The starting design was a 91-residue minibinder directed at an adenosine monophosphate-protein transferase from Spirochaetota.

Target sequence: MEIKSQTINFDGSINIILGQSHFIKTVDDLSQIIVTTVPNAQYAVAFCEASGEALIRHNSNDDNLKQKAITIMQDIKAGHSFVILLGNFYPINILSKVKACDEVVNIYCATANPVTVLTVSNENGAGIIGVIDGTSPKGVENENDIINRRALLKKIGYTF

Starting binder sequence: MTEQEREHAAGIARRMMRALRAGDEPMFYMAAAQLVSATRDADPDFYRAAKRFLERALNDPEEARPDVLRRNLLDLAREFLPADYDDIRSQ

Predicted complex (target, then binder):
């Protein structure tokens, strides 16, 4: 089996959560998490059903995000994978609730970076084996970098 | 800088402009950090300018004023994202 790669391209205004879940209820449950957590969220959810009809299931409140989410899942085509596109909010707003969702098995990434998704296929389907989320590290932070990181986190309101 | 890299950076700049309009300080700084990251391998000059922009905003209260942030962001966009400048400004 060969490793295939697929780059997911966004303008930088869109965040993504890519994951694995085991049931078609995923689309509705993730949508409910989003709308109950984030006022005026712009989002799309798409999910690859892995048996039965084997359809891409989806829900969204933004037609452009819907098209992008469906295209992403069509290109990845890994059964039981899902994508959330976040148009005006961040993964940190919902990620803990997504992880706690009963049918969610795994999160591959949550990011605004360009992502390369790595898959392998057999005669029946495809599986995600990993992701390349952004770039490899360019070095180790020094004292000034630590100061800047802490100043940034204070501005963002995230001081852990 | 490739077209994909330009579109990515322009999207981040638009998010920064919207954050300034909305008074959303956390969104602005999160997006500003993303811009520094997105430019590092795409354009060395853009990267240096974005990094200086962010560091000044973090460390100098006068540079952190919304009107100064907007002006400096638009200067950055005019120089490095000229094809996207009008759209970024209109956010």
């Amino acid at each position: 089996m060969e490793i295939k790669s697929q780059t997911i391209n966004f303008d930088g205004s869109i965040n993504i959560i890519l994951g694995q879940s085991h049931f078609i209820k995923t689309v509705d449950d993730l949508s409910q998490i989003i709308v109950t957590t984030v006022p005026n969220a712009q989002y799309a959810v798409a999910f690859c059903e892995a048996s039965g009809e084997a359809l891409i299931r989806h829900n969204s409140n933004d037609d452009n995000l819907k098209q992008k989410a469906i295209t992403i899942m069509q290109d990845i085509k890994a059964g039981h994978s899902f994508v959330i596109l976040l148009g005006n909010f961040y993964p940190i707003n919902i990620l803990s609730k997504v992880k706690a969702c009963d049918e969610v098995v795994n999160i591959y990434c949550a990011t605004a970076n360009p992502v390369t998704v790595l898959t392998v296929s057999n005669e029946n389907g495809a599986g995600i084996i990993g992701v390349i989320d952004g770039t490899s590290p360019k070095g180790v932070e020094n004292e000034n970098d630590i100061i800047n990181r802490r100043a940034l986190l204070k501005k963002i309101g995230y001081t852990f | 800088m490739t077209e994909q890299e330009r579109e990515h950076a322009a999207g981040i700049a638009r998010r920064m402009m919207r954050a300034l309009r909305a008074g959303d300080e956390p969104m602005f700084y999160m997006a500003a950090a993303q811009l520094v990251s997105a430019t590092r391998d795409a354009d060395p000059d853009f990267y240096r300018a974005a990094k200086r922009f962010l560091e000044r905003a973090l460390n100098d209260p006068e540079e952190a004023r919304p009107d100064v942030l907007r002006r400096n962001l638009l200067d950055l966009a005019r120089e490095f994202l000229p094809a996207d400048y009008d759209d970024i400004r209109s956010q």

The binder's first helix lay along the target loop from N9 to S13. Its second helix ran past target Y90, L152 and I156, with salt bridges from binder E25 and D41 to target K155 and K138. From the third helix, L58 rested against target A151 and L152. All structures, and all gains, losses and ties in binding, were computed rather than measured.

## Candidate 1

Replacing Q with N at position 4, H with F at 8, R with V at 14 and A with E at 33 was predicted to make the binder less potent than the starting design. The shorter N4 no longer reached target N9, and V14 could not keep the salt bridge to target D11. Binder R15 also lost its hydrogen bond to the target S13 backbone. These losses probably outweighed the added contact between binder F8 and target D11.

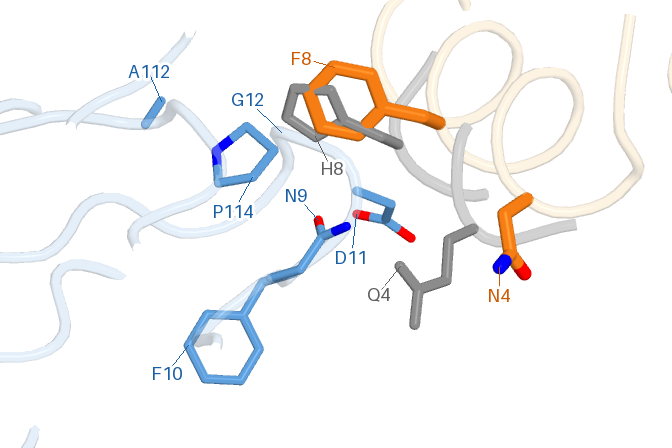
Binder H to F at 8 and Q to N at 4 near target N9, D11, G12 and P114, with old side chains gray, new ones orange and target residues blue. The close-ups each come from a single predicted structure, whose polar contacts are dashed; a bond that most other predictions lack is treated as absent in the text.

## Candidate 2

In predicted binding, A to K at position 10 with I to T at 12 improved on the starting design. Position 10 had no lasting target contact either way, and T12 only grazed target G12, where isoleucine had packed. Binder Q34 gained contact with target A112, so the smaller threonine may have let the helices settle differently. Both replacements were carried forward.

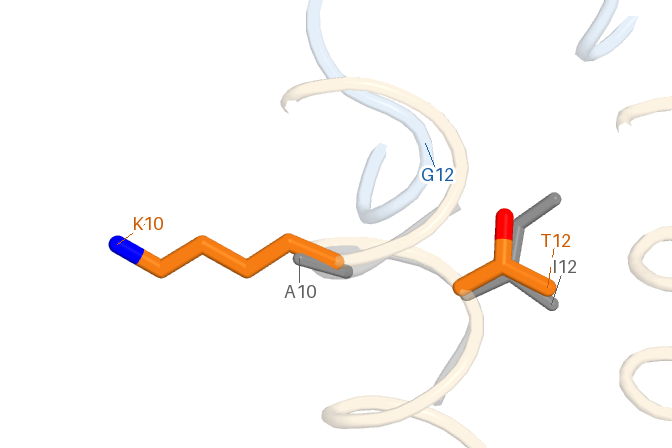
Binder I to T at 12 and A to K at 10, with target G12.

## Candidate 3

The variant with M to K at position 27, M to Q at 30, A to I at 33 and A to S at 57 reduced predicted binding relative to the running best. K27 largely withdrew from target Y90, whose ring plausibly suited methionine better than a charged group. Binder Q30 added a hydrogen bond to that tyrosine and I33 met target L152, but binder H8 and R15 lost contacts with the target's loops.

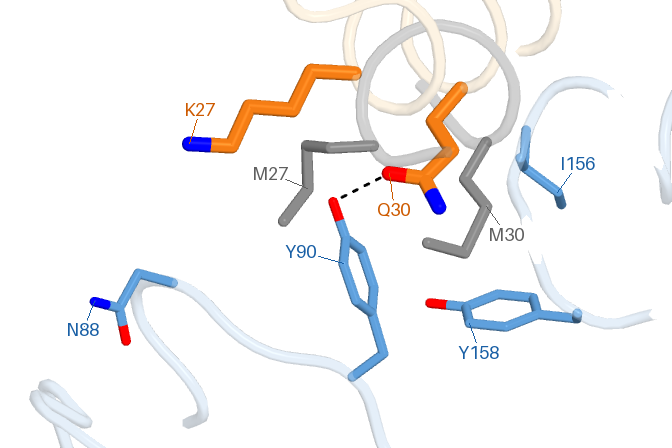
Binder M to Q at 30 and M to K at 27, near target Y90 and I156.

## Candidate 4

Replacing N with F at position 59 was predicted to render the binder more potent than the running best. The asparagine had hydrogen-bonded to target N148, whereas the phenyl ring lay across target I147, N148 and A151, and binder A33 drew closer to target L152. Covering this largely nonpolar helical surface was apparently worth more than the hydrogen bond. F59 was retained.

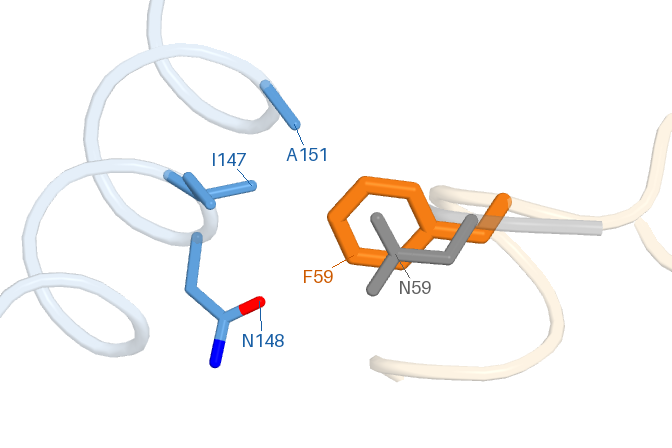
Binder N to F at 59, with target I147, N148 and A151.

## Candidate 5

Combining Q to S at position 4, R to S at 15, M to L at 30 and L to K at 58 was a large step backward in predicted binding. S15 gave up the arginine's hydrogen bond and most of its packing at target S13. K58 gained hydrogen bonds to target N148 but brought a charge against nonpolar A151 and L152, a possible cost. Binder S4 hydrogen-bonded to target N9, and L30 kept the methionine's partners.

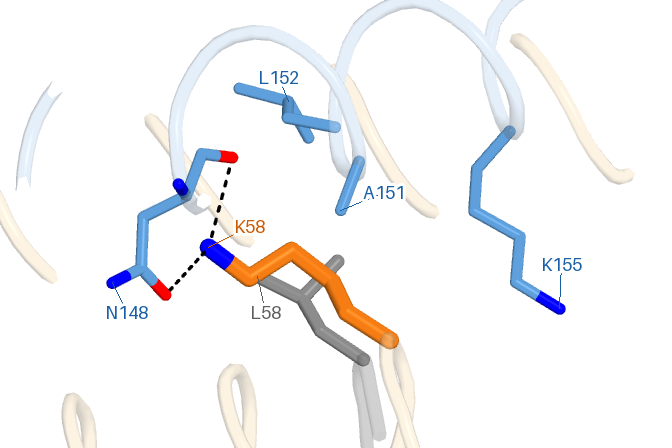
Binder L to K at 58, with target N148, A151, L152 and K155.

## Candidate 6

The variant with M to E at position 1 and H to Y at 8 lowered predicted binding. Position 1 stayed clear of the target. Y8 exchanged the histidine's hydrogen bond to the target G12 backbone for one to the A112 backbone, while binder A33 lost contact with target L152. The larger ring may have shifted how the binder sat.

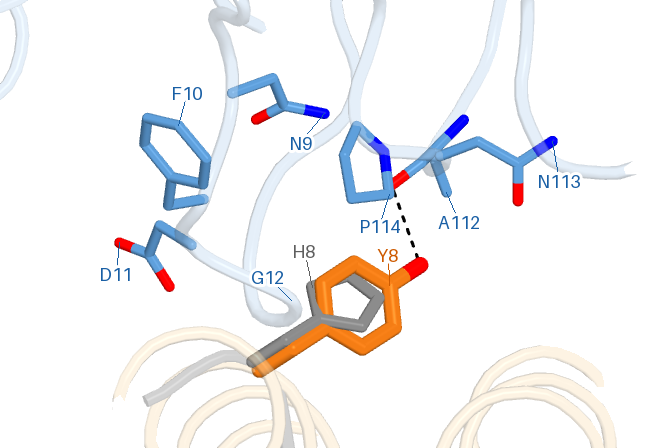
Binder H to Y at 8, near target D11, G12, A112 and P114.

## Candidate 7

Replacing R with F at position 15 and P with I at 26 was expected to leave the binder less potent than the running best. F15 lost the hydrogen bond to the target S13 backbone but reached N88 and Y90, and I26 kept the proline's contact with target I156. Binder H8 and M27 also gained interactions, so the contacts did not readily explain the decline.

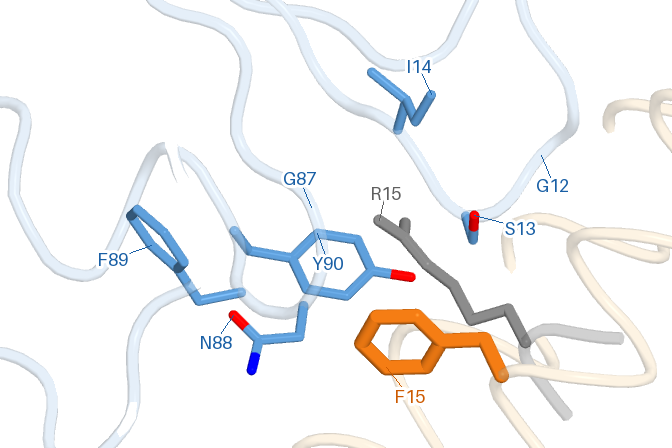
Binder R to F at 15, near target S13, N88 and Y90.

## Candidate 8

In modelled binding, E to I at position 7, K to A at 10, R to M at 15 and P to A at 26 together improved on the running best. I7 packed against target D11, removing a negative charge from the vicinity of that aspartate. M15 reached target S13, N88 and Y90, as phenylalanine had, but its flexible chain may have fitted more easily. A26 still met target I156, and position 10 remained off the interface. No replacement could be credited alone, and all four were carried forward.

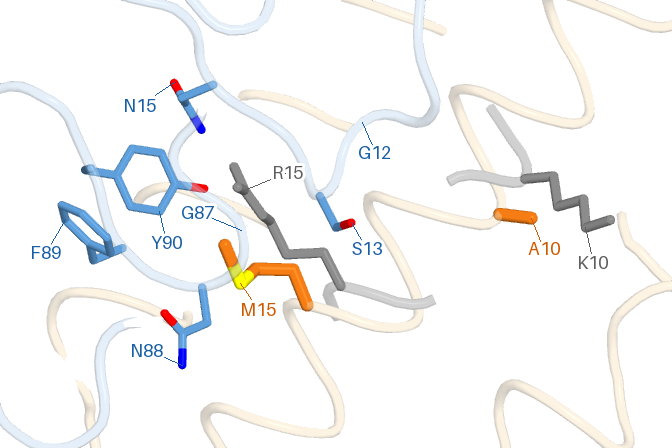
Binder R to M at 15 and K to A at 10, with target S13, N88 and Y90.

## Candidate 9

The variant with I to R at position 7 weakened predicted binding. Although arginine could in principle pair with target D11, it formed no salt bridge and only brushed D11 and G12. Binder H8 also lost its contact with D11. Compact nonpolar packing seemed to serve this position better than a complementary charge.

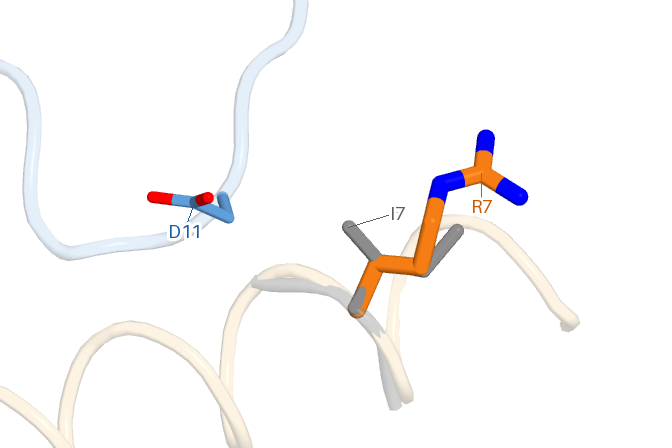
Binder I to R at 7, with target D11.

## Candidate 10

Replacing H with F at position 8, R with E at 18, A with S at 26 and E with W at 55 was predicted to make the binder less potent. Lacking a polar group, F8 lost the hydrogen bond to the target A112 backbone, and it also left D11. Binder Q34 parted from target A112 as well. New hydrogen bonds, including one from binder S26 to the target I156 backbone, apparently did not compensate. E18 and W55 made little or no target contact.

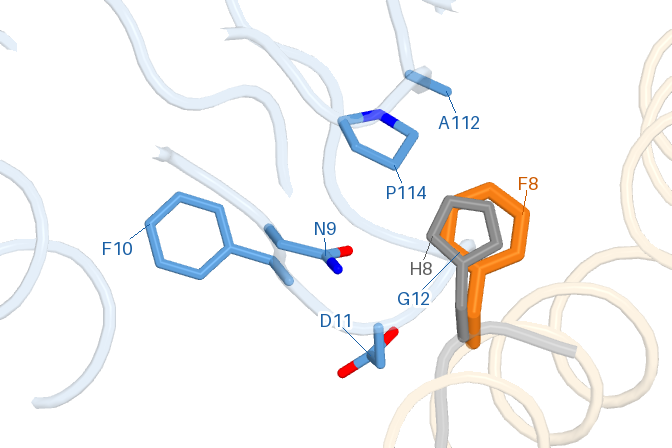
Binder H to F at 8, near target D11, G12 and A112.

## Candidate 11

In predicted binding, L to F at position 54 was neither a clear gain nor a clear loss. The ring reached target L152, which the leucine had not, but binder Y29 lost that same partner and binder M27 lost target Y90. The new contact seemed to displace existing ones, and the running best kept L54.

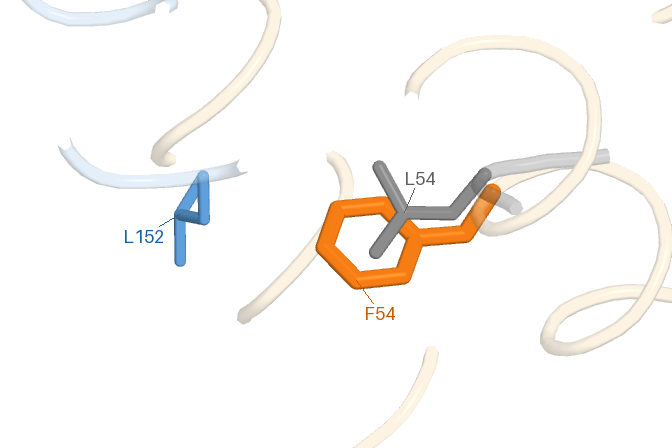
Binder L to F at 54, with target L152.

## Candidate 12

The variant with E to P at position 25, Y to P at 29, A to I at 33 and Q to F at 34 sharply reduced predicted binding. No reliable bound arrangement emerged. The replacements removed the groups that had formed a salt bridge with target K155, covered L152 and hydrogen-bonded to G12 and Y90. Proline, which lacks a backbone NH, may also have distorted the binder's second helix.

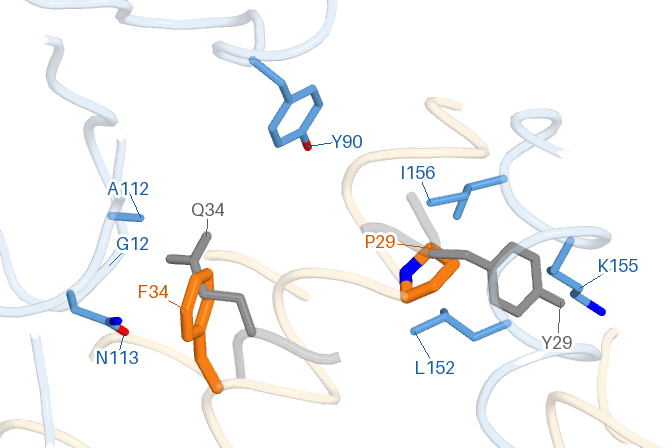
Binder Q to F at 34 and Y to P at 29, with target G12, Y90, L152 and K155.

## Candidate 13

Replacing H with Y at position 8, R with P at 18, A with L at 57 and A with I at 64 was predicted to render the binder far less potent. Y8 kept the histidine's hydrogen bonds but lost target D11, while binder Y29 and Q34 lost packing against target L152 and A112. L57 and I64 remained at the fringe of target K155. Proline at 18 may have disrupted the first helix.

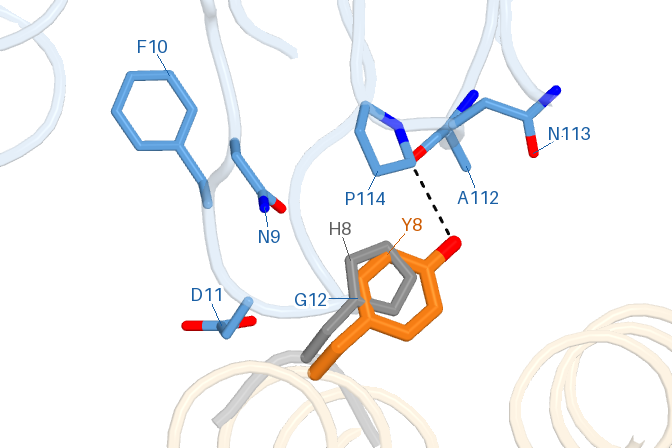
Binder H to Y at 8, near target D11, G12 and A112.

## Candidate 14

In computed binding, H to K at position 8, G to K at 11, A to L at 26 and F to V at 59 amounted to a major setback. The binder could not be placed with confidence. Lysine at 11 may have crowded the target loop from D11 to S13, which glycine had skirted. The variant also gave up the histidine's ring and the phenyl ring that had covered target I147 and A151.

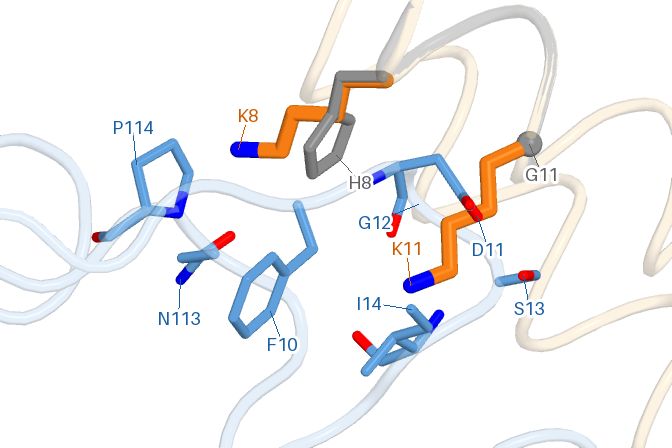
Binder H to K at 8 and G to K at 11, laid onto the earlier design's pose near target D11, G12 and S13.

## Candidate 15

The variant with R to N at position 14, R to L at 40, D to E at 41 and L to E at 58 greatly reduced predicted binding. Its position on the target was uncertain. N14 lacked the charge for the salt bridge to target D11, and E58 put a carboxylate where leucine had met nonpolar target A151 and L152. Both binder residues facing target K138 changed too, so the cause could not be isolated.

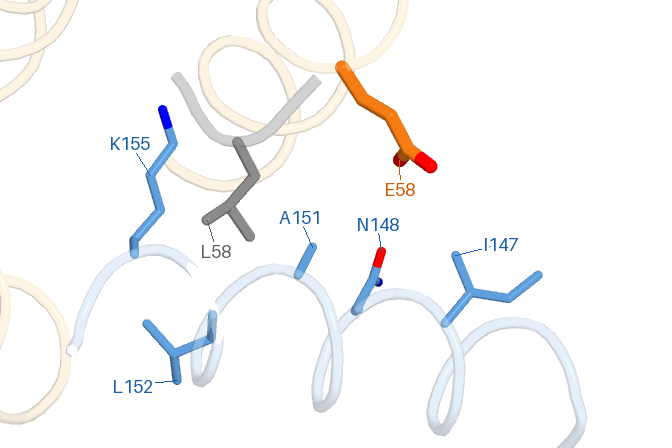
Binder L to E at 58, laid onto the earlier design's pose near target A151 and L152.

## Candidate 16

Replacing T with S at position 12 and M with T at 15 was expected to make the binder less potent than the running best. Position 12 stayed in marginal contact, but the short T15 lost target N88 and scarcely reached S13 and Y90. Binder Q34 also lost its hydrogen bonds to target G12 and Y90, suggesting a looser fit across this region.

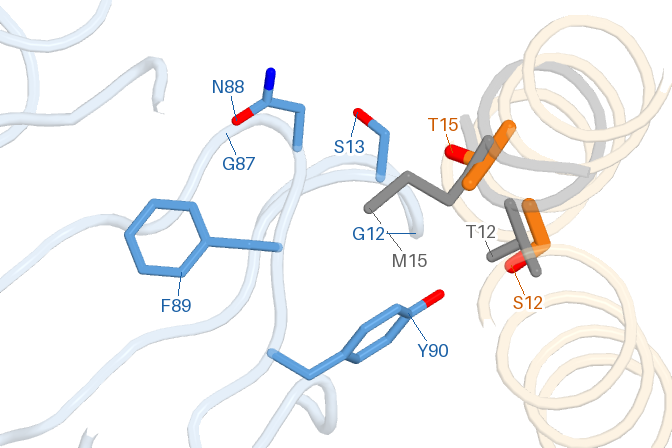
Binder M to T at 15 and T to S at 12, near target G12, S13, N88 and Y90.

## The final design and the target's preferences

Candidate 8 was the best design overall, with a confidently modelled interface and far better predicted binding than the start. It differed from the starting design in I7, T12, M15, A26 and F59.

Final binder sequence: MTEQERIHAAGTARMMMRALRAGDEAMFYMAAAQLVSATRDADPDFYRAAKRFLERALFDPEEARPDVLRRNLLDLAREFLPADYDDIRSQ

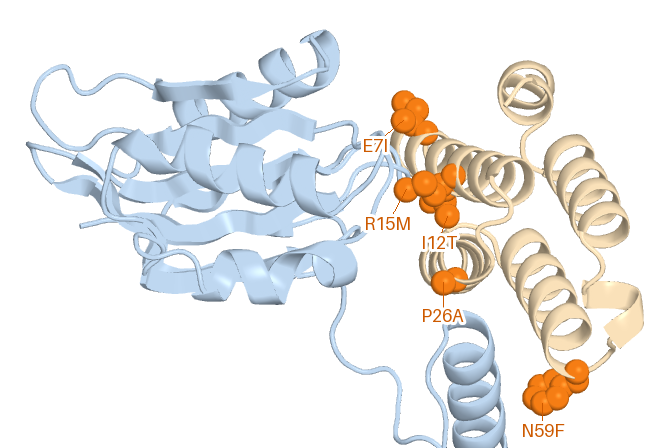
The whole final complex, with the target pale blue, the binder pale orange and side chains that differ from the start as orange spheres.

The predictions favored nonpolar coverage of the target helix from I147 to I156. An aromatic ring at binder position 59 had the most direct support, and binder A26, Y29, M30, A33 and L58 completed the patch. Around target Y90, the favored design used flexible methionines at 15, 27 and 30, with Q34 for hydrogen bonding. Along the target loop from N9 to S13, it combined polar Q4 and H8, nonpolar I7 and small residues at 11 and 12. Binder R14, E25 and D41 supplied opposite charges to target D11, K155 and K138.

The predictions disfavored arginine at binder position 7. They also went against variants that replaced H8, put charge at 27 or 58, shortened 15 to serine or threonine, removed R14 or introduced helical prolines, although these were tested only alongside other replacements. Added bulk or new hydrogen bonds generally did not help when existing contacts were lost.